# Shaping a minibinder for a PRD domain-containing protein

How does a small protein cover a greasy patch bordered by charges of both signs? This site on a PRD domain-containing protein from Bacillales sets leucine, valine, alanine and phenylalanine among histidines, arginines and acidic residues, so a binder has to bury nonpolar surface without stranding polar groups away from water.

Target sequence: MHMIEEIVREVAGPADENMSEYSECKRLMRMIESEMREKKIDIPRDRWLAICAHLLAFVRRMASGEKLPQVEAELFEEIHPEMLSLSSRVLFGEETCSQEDGTEVFLLAVHFEAIRANQGK

Starting binder, 85 residues long: MSEELKKLIKKKYEEAEKRYGKNPSITPQAILREVLEEVKEQQKDDARLYGIIAKIDPKGEFFKKMLEEAVKDAEEVIKLQEELA

A model of the two together, with the target as the first chain:
Amino acid sequence: MHMIEEIVREVAGPADENMSEYSECKRLMRMIESEMREKKIDIPRDRWLAICAHLLAFVRRMASGEKLPQVEAELFEEIHPEMLSLSSRVLFGEETCSQEDGTEVFLLAVHFEAIRANQGK
Amino acid sequence: MSEELKKLIKKKYEEAEKRYGKNPSITPQAILREVLEEVKEQQKDDARLYGIIAKIDPKGEFFKKMLEEAVKDAEEVIKLQEELA
Repeated sequence: MHMIEEIVREVAGPADENMSEYSECKRLMRMIESEMREKKIDIPRDRWLAICAHLLAFVRRMASGEKLPQVEAELFEEIHPEMLSLSSRVLFGEETCSQEDGTEVFLLAVHFEAIRANQGK
Repeated sequence: MSEELKKLIKKKYEEAEKRYGKNPSITPQAILREVLEEVKEQQKDDARLYGIIAKIDPKGEFFKKMLEEAVKDAEEVIKLQEELA
């Protein structure tokens, strides 16, 4: 059984939920898995759960138009540039994002940075 | 202490023991001190990172769980360090 399917089911529950939101979340997770495998970074299950919940919230924010507060530029220095680029590619298909999308890129990148810093856990 | 934290400490200890195995002046207690400091710093860094998310997007239950576990684990390691001293 594919792990991503199991993770999404656990986070979203067994209900007949919005299929397009779940499909988009799975697509984003598959991109992350592919990119991280190429980088030889293993993602533990508990971090997959956190990423999945985050991505589902992201998908819902895009659909509703909800915006998150803008983050201070200094916070981006906490994140390895490769993790920021990965986040931008996953969420928006680009190596860099607009200033308006910066908070979304930053938040997902925090998950990636935590994983990168704790490889082998 | 959680089973996950015990496993992490044991894994780190075994790795450190291999690095020092030929040096008779390195005691098991010294190895454990090094490991506990490393694990503590790792948990504090997780708490810092997930704490950033919690300030900006407080709605997610799973990253709150990650934050709470990191804080709890760091506190447990500090307690072990105190007992070792």

All structures and binding effects here are computed predictions, and experiments might show something different. Substitutions are always in the binder, and each trial is made from, and compared with, the best design so far.

## The loop and the second helix

What does D57W do in the loop after the second helix?

It is predicted to weaken binding, and the starting design stays. Binder Asp57 forms a salt bridge with target Arg61, which a bulky, neutral tryptophan cannot reproduce. The variant has no reliably modelled position on the target, so its new contacts are unknown.

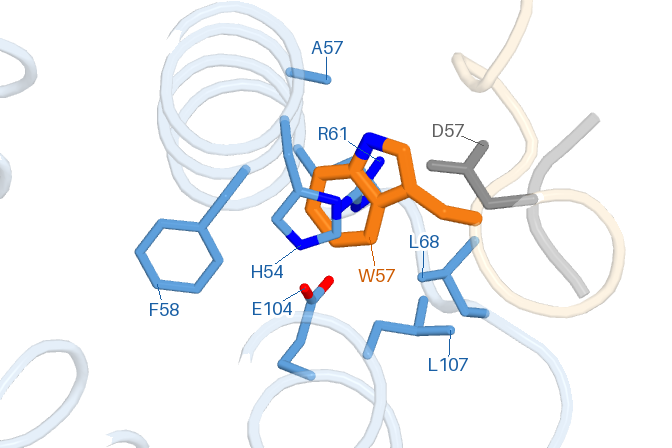
D57W is overlaid on the earlier design's pose near target His54, Arg61 and Leu107, with the old side chain gray, the new one orange and target residues blue. Dashes in these pictures mark polar contacts in a single prediction; a bond that most other predictions lack is treated as absent in the text.

What follows from shortening an amide side chain in the second helix with Q42N?

Predicted binding weakens greatly, and the substitution is dropped. Binder Gln42 rests against target Asn118. Asparagine is one carbon shorter and may not reach, though the new complex is too uncertain to confirm this.

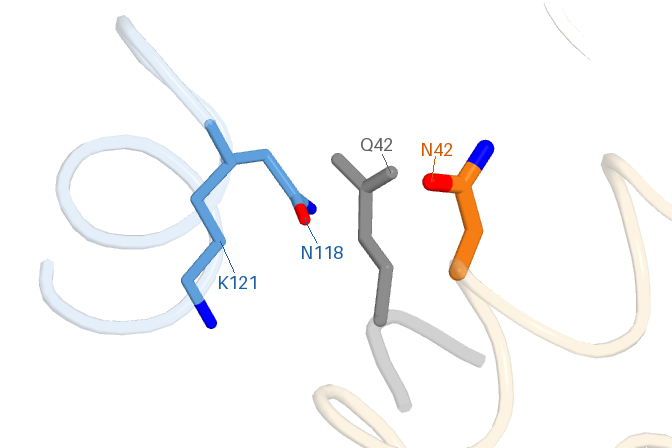
Q42N is shown beside target Asn118 and Lys121.

How does the charge reversal D45K fare a turn further along?

It is predicted to strengthen binding greatly and is carried forward. Binder Asp45 only grazes target Ala117, whereas Lys45 forms a salt bridge with target Glu113 and lies against target Glu78, hydrogen-bonding to its backbone. Binder Gln42 gains a hydrogen bond to the backbone of target Ala117, although binder Asp46 loses its salt bridges. Removing a negative charge near these glutamates plausibly helps, apart from anything lysine adds.

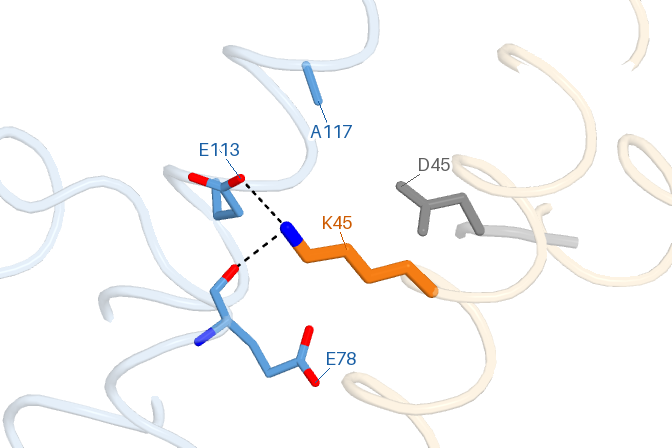
D45K is shown with target Glu78, Glu113 and Ala117.

What happens when I53A trims a side chain late in that helix?

Predicted binding strengthens, and alanine joins the best design so far. Binder Ile53 presses against target Leu107 and Val110, while Ala53 only brushes Leu107. Meanwhile, binder Ile52 and Ile56 gain contact with target Phe106, and binder Phe63 with target Leu107. The smaller residue may let its neighbors settle closer.

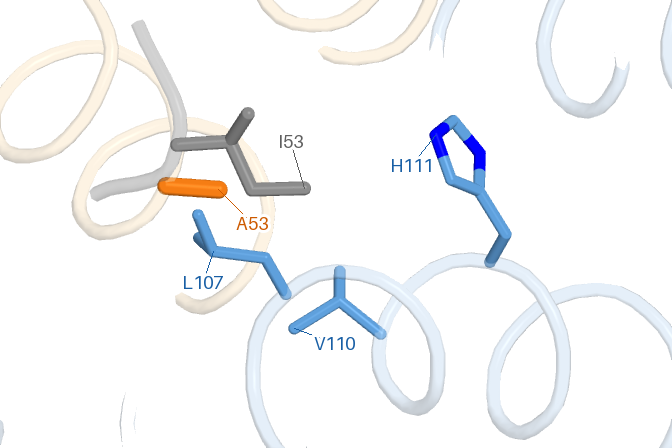
I53A is shown facing target Leu107, Val110 and His111.

What about exchanging a ring for a short branch in the same helix, with Y50V?

This is predicted to weaken binding, so tyrosine stays. Binder Tyr50 hydrogen-bonds to target Arg47 and covers target Val110 and Ala114, but valine scarcely reaches Val110. Lost coverage may matter in this design, as may valine's modest tendency to form helices.

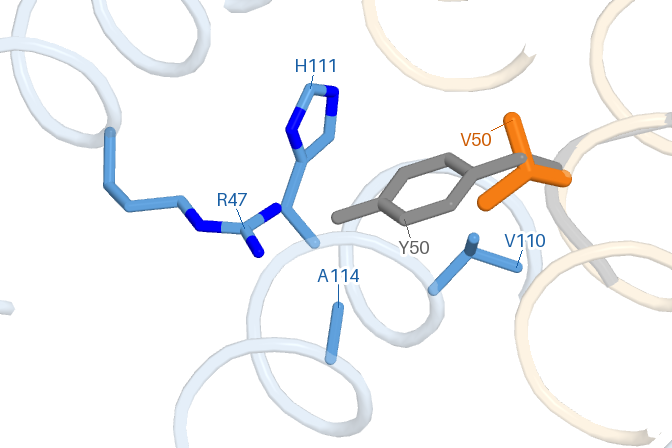
Y50V is shown with target Arg47, Val110, His111 and Ala114.

## Across the second and third helices

How do Y50E, D57Y and M66Y act together across both helices and their connecting loop?

They are predicted to weaken binding greatly, and none is kept. Beforehand, binder Tyr50 hydrogen-bonds to target Arg47, binder Asp57 pairs with target Arg61, and binder Met66 skims target Asp46, Arg47 and Ala50. The variant cannot be placed with confidence. A charge beside nonpolar surface and the removal of the loop's acid are both plausible costs, but neither is isolated.

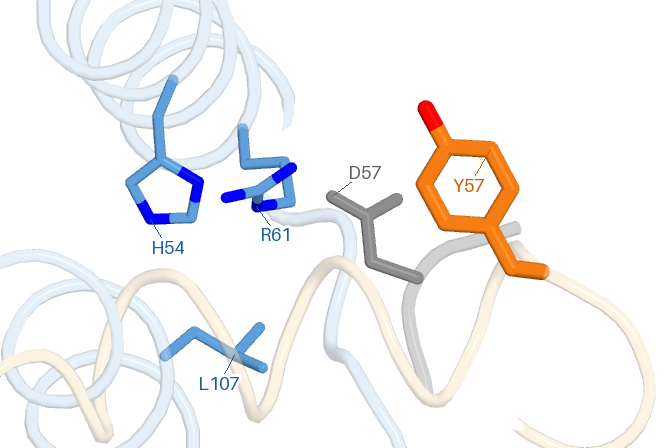
D57Y is overlaid on the earlier design's pose near target His54, Arg61 and Leu107.

Does E38D, earlier in the second helix, make a difference?

Predicted binding is essentially unchanged, and Glu38 stays. Neither acid makes lasting contact with the target, which fits the result, although binder Lys11 loses its packing against target Gly120.

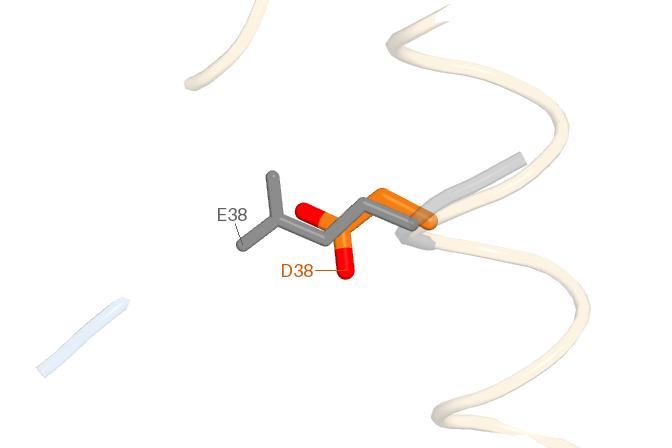
E38D is shown with no target residue close enough to draw.

What comes of L49V in the second helix with F63L and E69K in the third?

The set is predicted to weaken binding sharply and is discarded. The binder shifts, and its first helix loses contacts with target Arg47 and Asn118. Binder Val49 keeps leucine's contacts with target Glu78 and Val110, and Lys69 removes a like-charge approach to target Asp46. Binder Phe63 spans target His54, Leu107 and His111, whereas Leu63 reaches only His111. The missing ring is a reasonable suspect, though it is not tested alone.

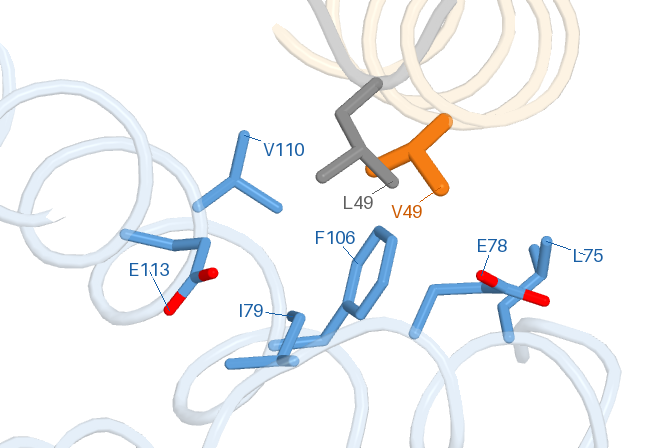
L49V is shown among target Glu78, Ile79, Phe106 and Val110.

What is the effect of D46I in the second helix, G60N in the loop and M66F in the third helix?

Together they are predicted to strengthen binding, and all three are carried forward. Binder Ile46 keeps aspartate's contact with target Ala114 but gives up its hydrogen bond to target Asn118. Binder Asn60 brushes target His54, where glycine has no steady contact. Binder Phe66 lies against target Asp46, Arg47, Ala50 and His111, a patch that methionine at most skims. Added nonpolar coverage may explain the gain, but the credit belongs to the set.

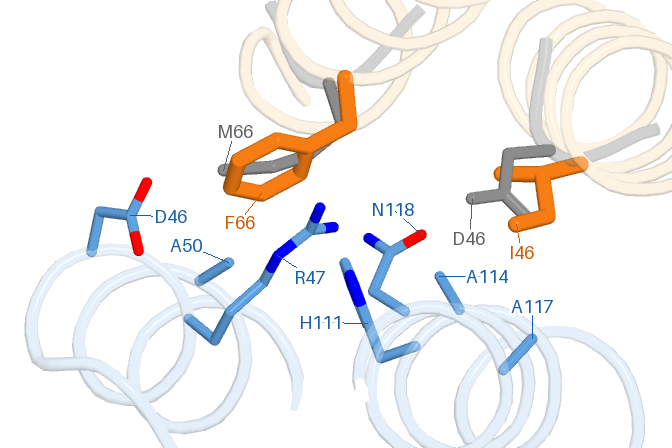
M66F and D46I are shown with target Asp46, Arg47, Ala50, His111, Ala114 and Asn118.

How does this design respond to Y50F, N60D and F66N?

Its predicted binding holds about level, and the set is not adopted. Binder Phe50 retains tyrosine's packing but lacks its hydrogen bonds to target Arg47 and His111. Binder Asp60 still brushes target His54, while Asn66 makes only faint contact. A new salt bridge between binder Glu69 and target Arg47 may offset the losses.

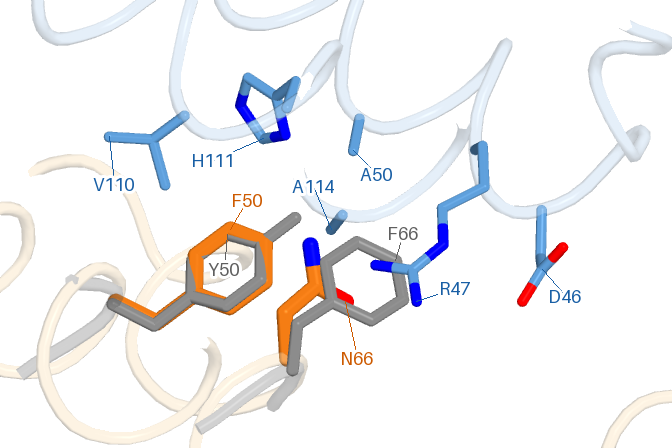
Y50F and F66N are shown with target Arg47, Ala50, Val110, His111 and Ala114.

What do the conservative substitutions L49M, I52V and D57E do along the second helix and loop?

They leave predicted binding much the same and are not kept. Binder Met49 holds on to target Ile79 and Val110, trading Glu78 and Phe106 for Glu113. Binder Val52, like isoleucine, meets target Leu75 and Phe106. Binder Glu57 preserves the salt bridge to target Arg61 and adds a hydrogen bond to target His54, so the basic chemistry survives.

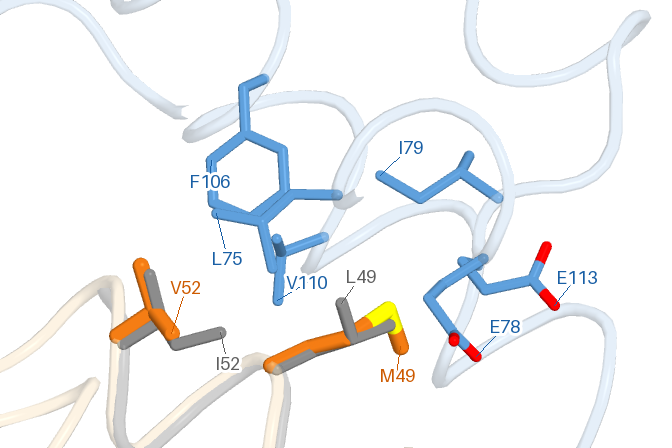
L49M and I52V are shown with target Leu75, Ile79, Phe106, Val110 and Glu113.

And if K45L, L49G and F62A shorten side chains on both helices?

Little change in binding is predicted, and the best design so far stands. Binder Leu45 loses lysine's contacts with target Glu78 and Glu113. Binder Gly49 only grazes target Val110, and Ala62 only target Ala50, where Phe62 covers target Leu49, Ala50 and Ala53. New contacts, including a hydrogen bond from binder Asn60 to target His54, may compensate, but they do not fully explain this tolerance.

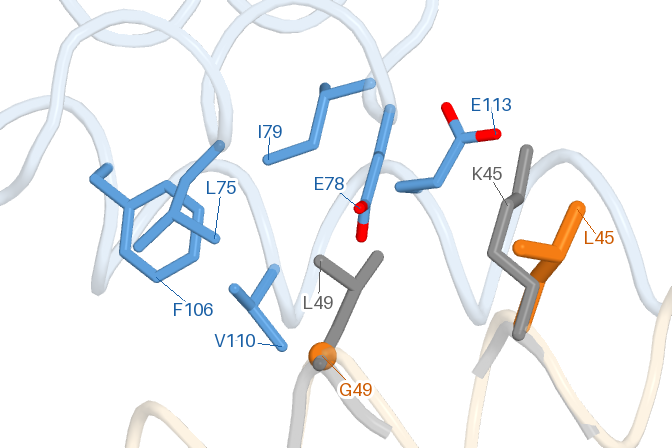
L49G and K45L are shown with target Glu78, Ile79, Phe106, Val110 and Glu113.

## The target's tail and the neighboring helical face

What does L8E do on the binder's first helix?

It is predicted to weaken binding, so leucine stays. Binder Glu8 keeps leucine's contact with target Asn118 and gains a hydrogen bond to the backbone of target Gly120, while binder Lys11 loses its own bond there. The exchange may not repay the cost of partly burying a charge.

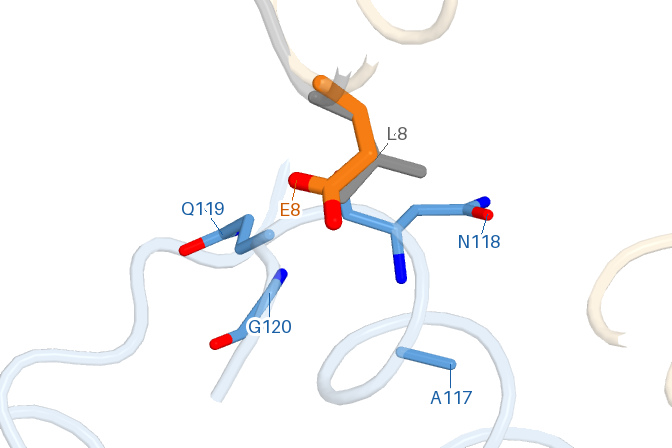
L8E is shown beside target Ala117, Asn118, Gln119 and Gly120.

How does Y50N, a small amide in the second helix, compare?

Predicted binding is about the same, and tyrosine is retained. Binder Asn50 only skims target Val110, giving up the ring's packing and its hydrogen bonds to target Arg47 and His111. The contacts do not explain why this is tolerated when valine is not, though the two trials start from different designs.

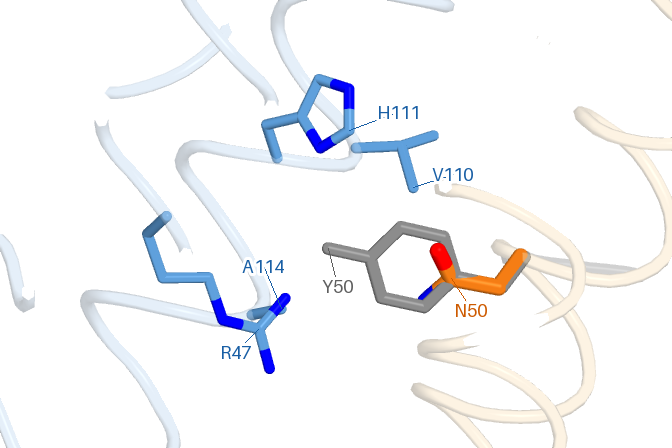
Y50N is shown with target Arg47, Val110, His111 and Ala114.

What happens when F66M restores methionine to the third helix?

No clear change in binding is predicted, and Phe66 stays. Of the ring's partners, binder Met66 keeps only target Arg47. This suggests that the earlier gain from D46I, G60N and M66F does not depend on phenylalanine alone.

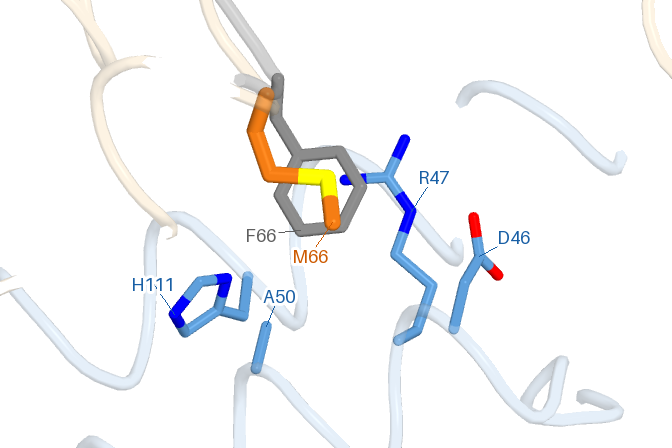
F66M is shown with target Asp46, Arg47, Ala50 and His111.

How do Q42D and I46L in the second helix combine with F66V in the third?

Predicted binding weakens, and the set is dropped. Binder Asp42 loses glutamine's packing and backbone hydrogen bond at target Ala117. Binder Leu46 keeps target Ala114 and adds Glu113, while Val66 retains only target Arg47. The Q42N result points toward the shortened residue 42, though this trial cannot separate the causes.

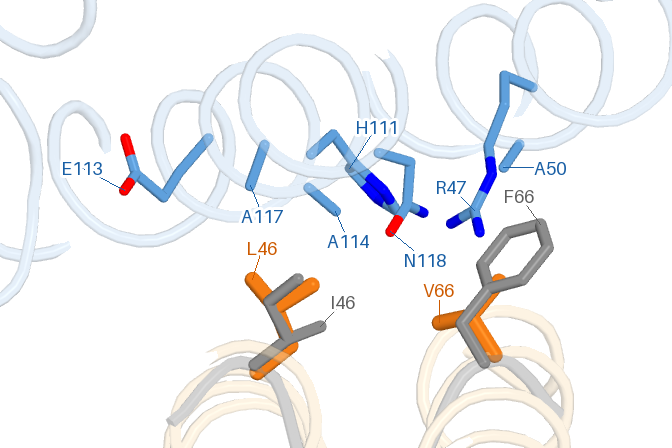
I46L and F66V are shown with target Arg47, Ala50, His111, Glu113 and Ala114.

Does a ring late in the second helix, from I52F, change anything?

Predicted binding hardly moves, so isoleucine stays. Binder Ile52 touches target Leu75 and Phe106, whereas Phe52 touches only Leu75. This nonpolar spot appears to accept several side-chain sizes.

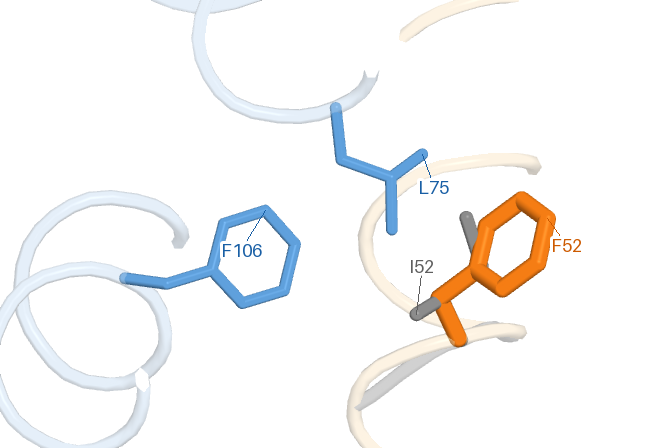
I52F is shown beside target Leu75 and Phe106.

What follows when K45M removes a positive charge from that helix?

Binding is predicted to stay about level, and lysine is retained. Binder Met45 still lies against target Glu78 but lacks the backbone hydrogen bond and the salt bridge to target Glu113. It also avoids lysine's close approach to positively charged target Arg116. Together with the Leu45 variant, this suggests that D45K helps mainly by removing aspartate.

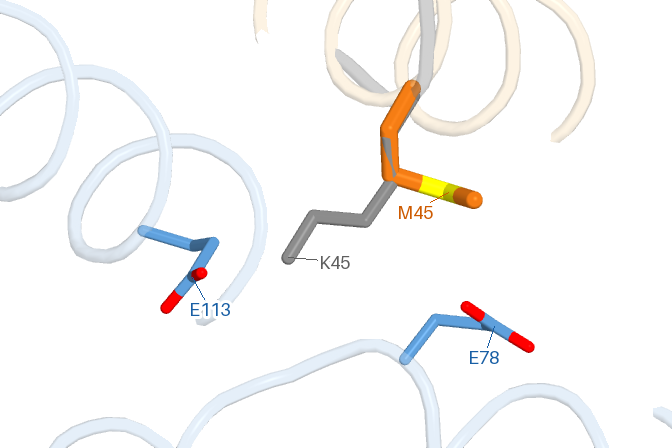
K45M is shown with target Glu78 and Glu113.

What does the larger side chain of L8Y do on the first helix?

It is predicted to weaken binding and is not kept. Binder Tyr8 lies against target Gly120 instead of Asn118. Binder Lys11 and Gln42 lose their hydrogen bonds to the target backbone at Gly120 and Ala117, suggesting that the ring disturbs the fit around the tail.

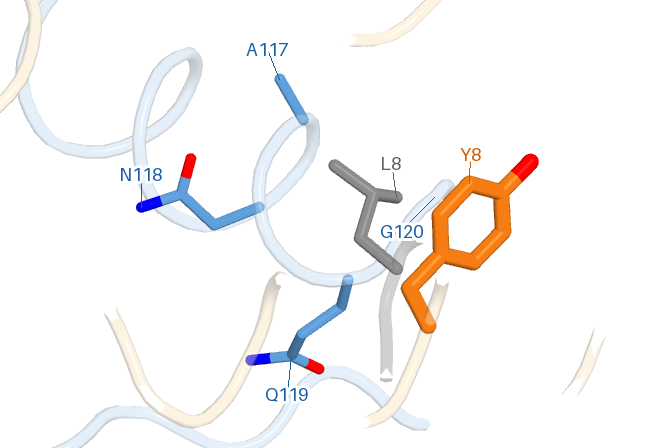
L8Y is shown beside target Ala117, Asn118, Gln119 and Gly120.

## The whole interface

The best design overall carries D45K, D46I, I53A, G60N and M66F. Its interface is modelled with confidence, and it is predicted to bind far more strongly than the start.

Its sequence: MSEELKKLIKKKYEEAEKRYGKNPSITPQAILREVLEEVKEQQKKIARLYGIAAKIDPKNEFFKKFLEEAVKDAEEVIKLQEELA

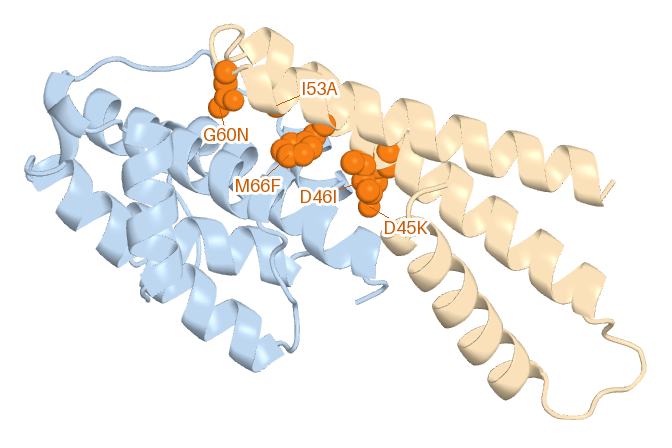
The final complex is shown with the target pale blue, the binder pale orange and side chains that differ from the start as orange spheres.

What does this target want from a binder?

The predictions favor a nonpolar center, with binder Ile52, Ile56 and Phe63 covering the region around target Phe106 and Leu107, and a small alanine at binder position 53. At the edges, they favor an acid at binder position 57 for target Arg61, and lysine or methionine over aspartate at position 45, near target Glu78. By the target's tail, they favor binder Leu8 and the full reach of Gln42.

Binder Ile46, Asn60 and Phe66 are favored as a group, although position 66 accepts methionine too. Positions 49, 50, 52 and 62 tolerate some changes in the best design, so a contact is not necessarily a requirement. The predictions argue against bulky aromatics at 57, shorter side chains at 42, glutamate or tyrosine at 8 and valine at 50, and, less certainly, against giving up the ring at 63.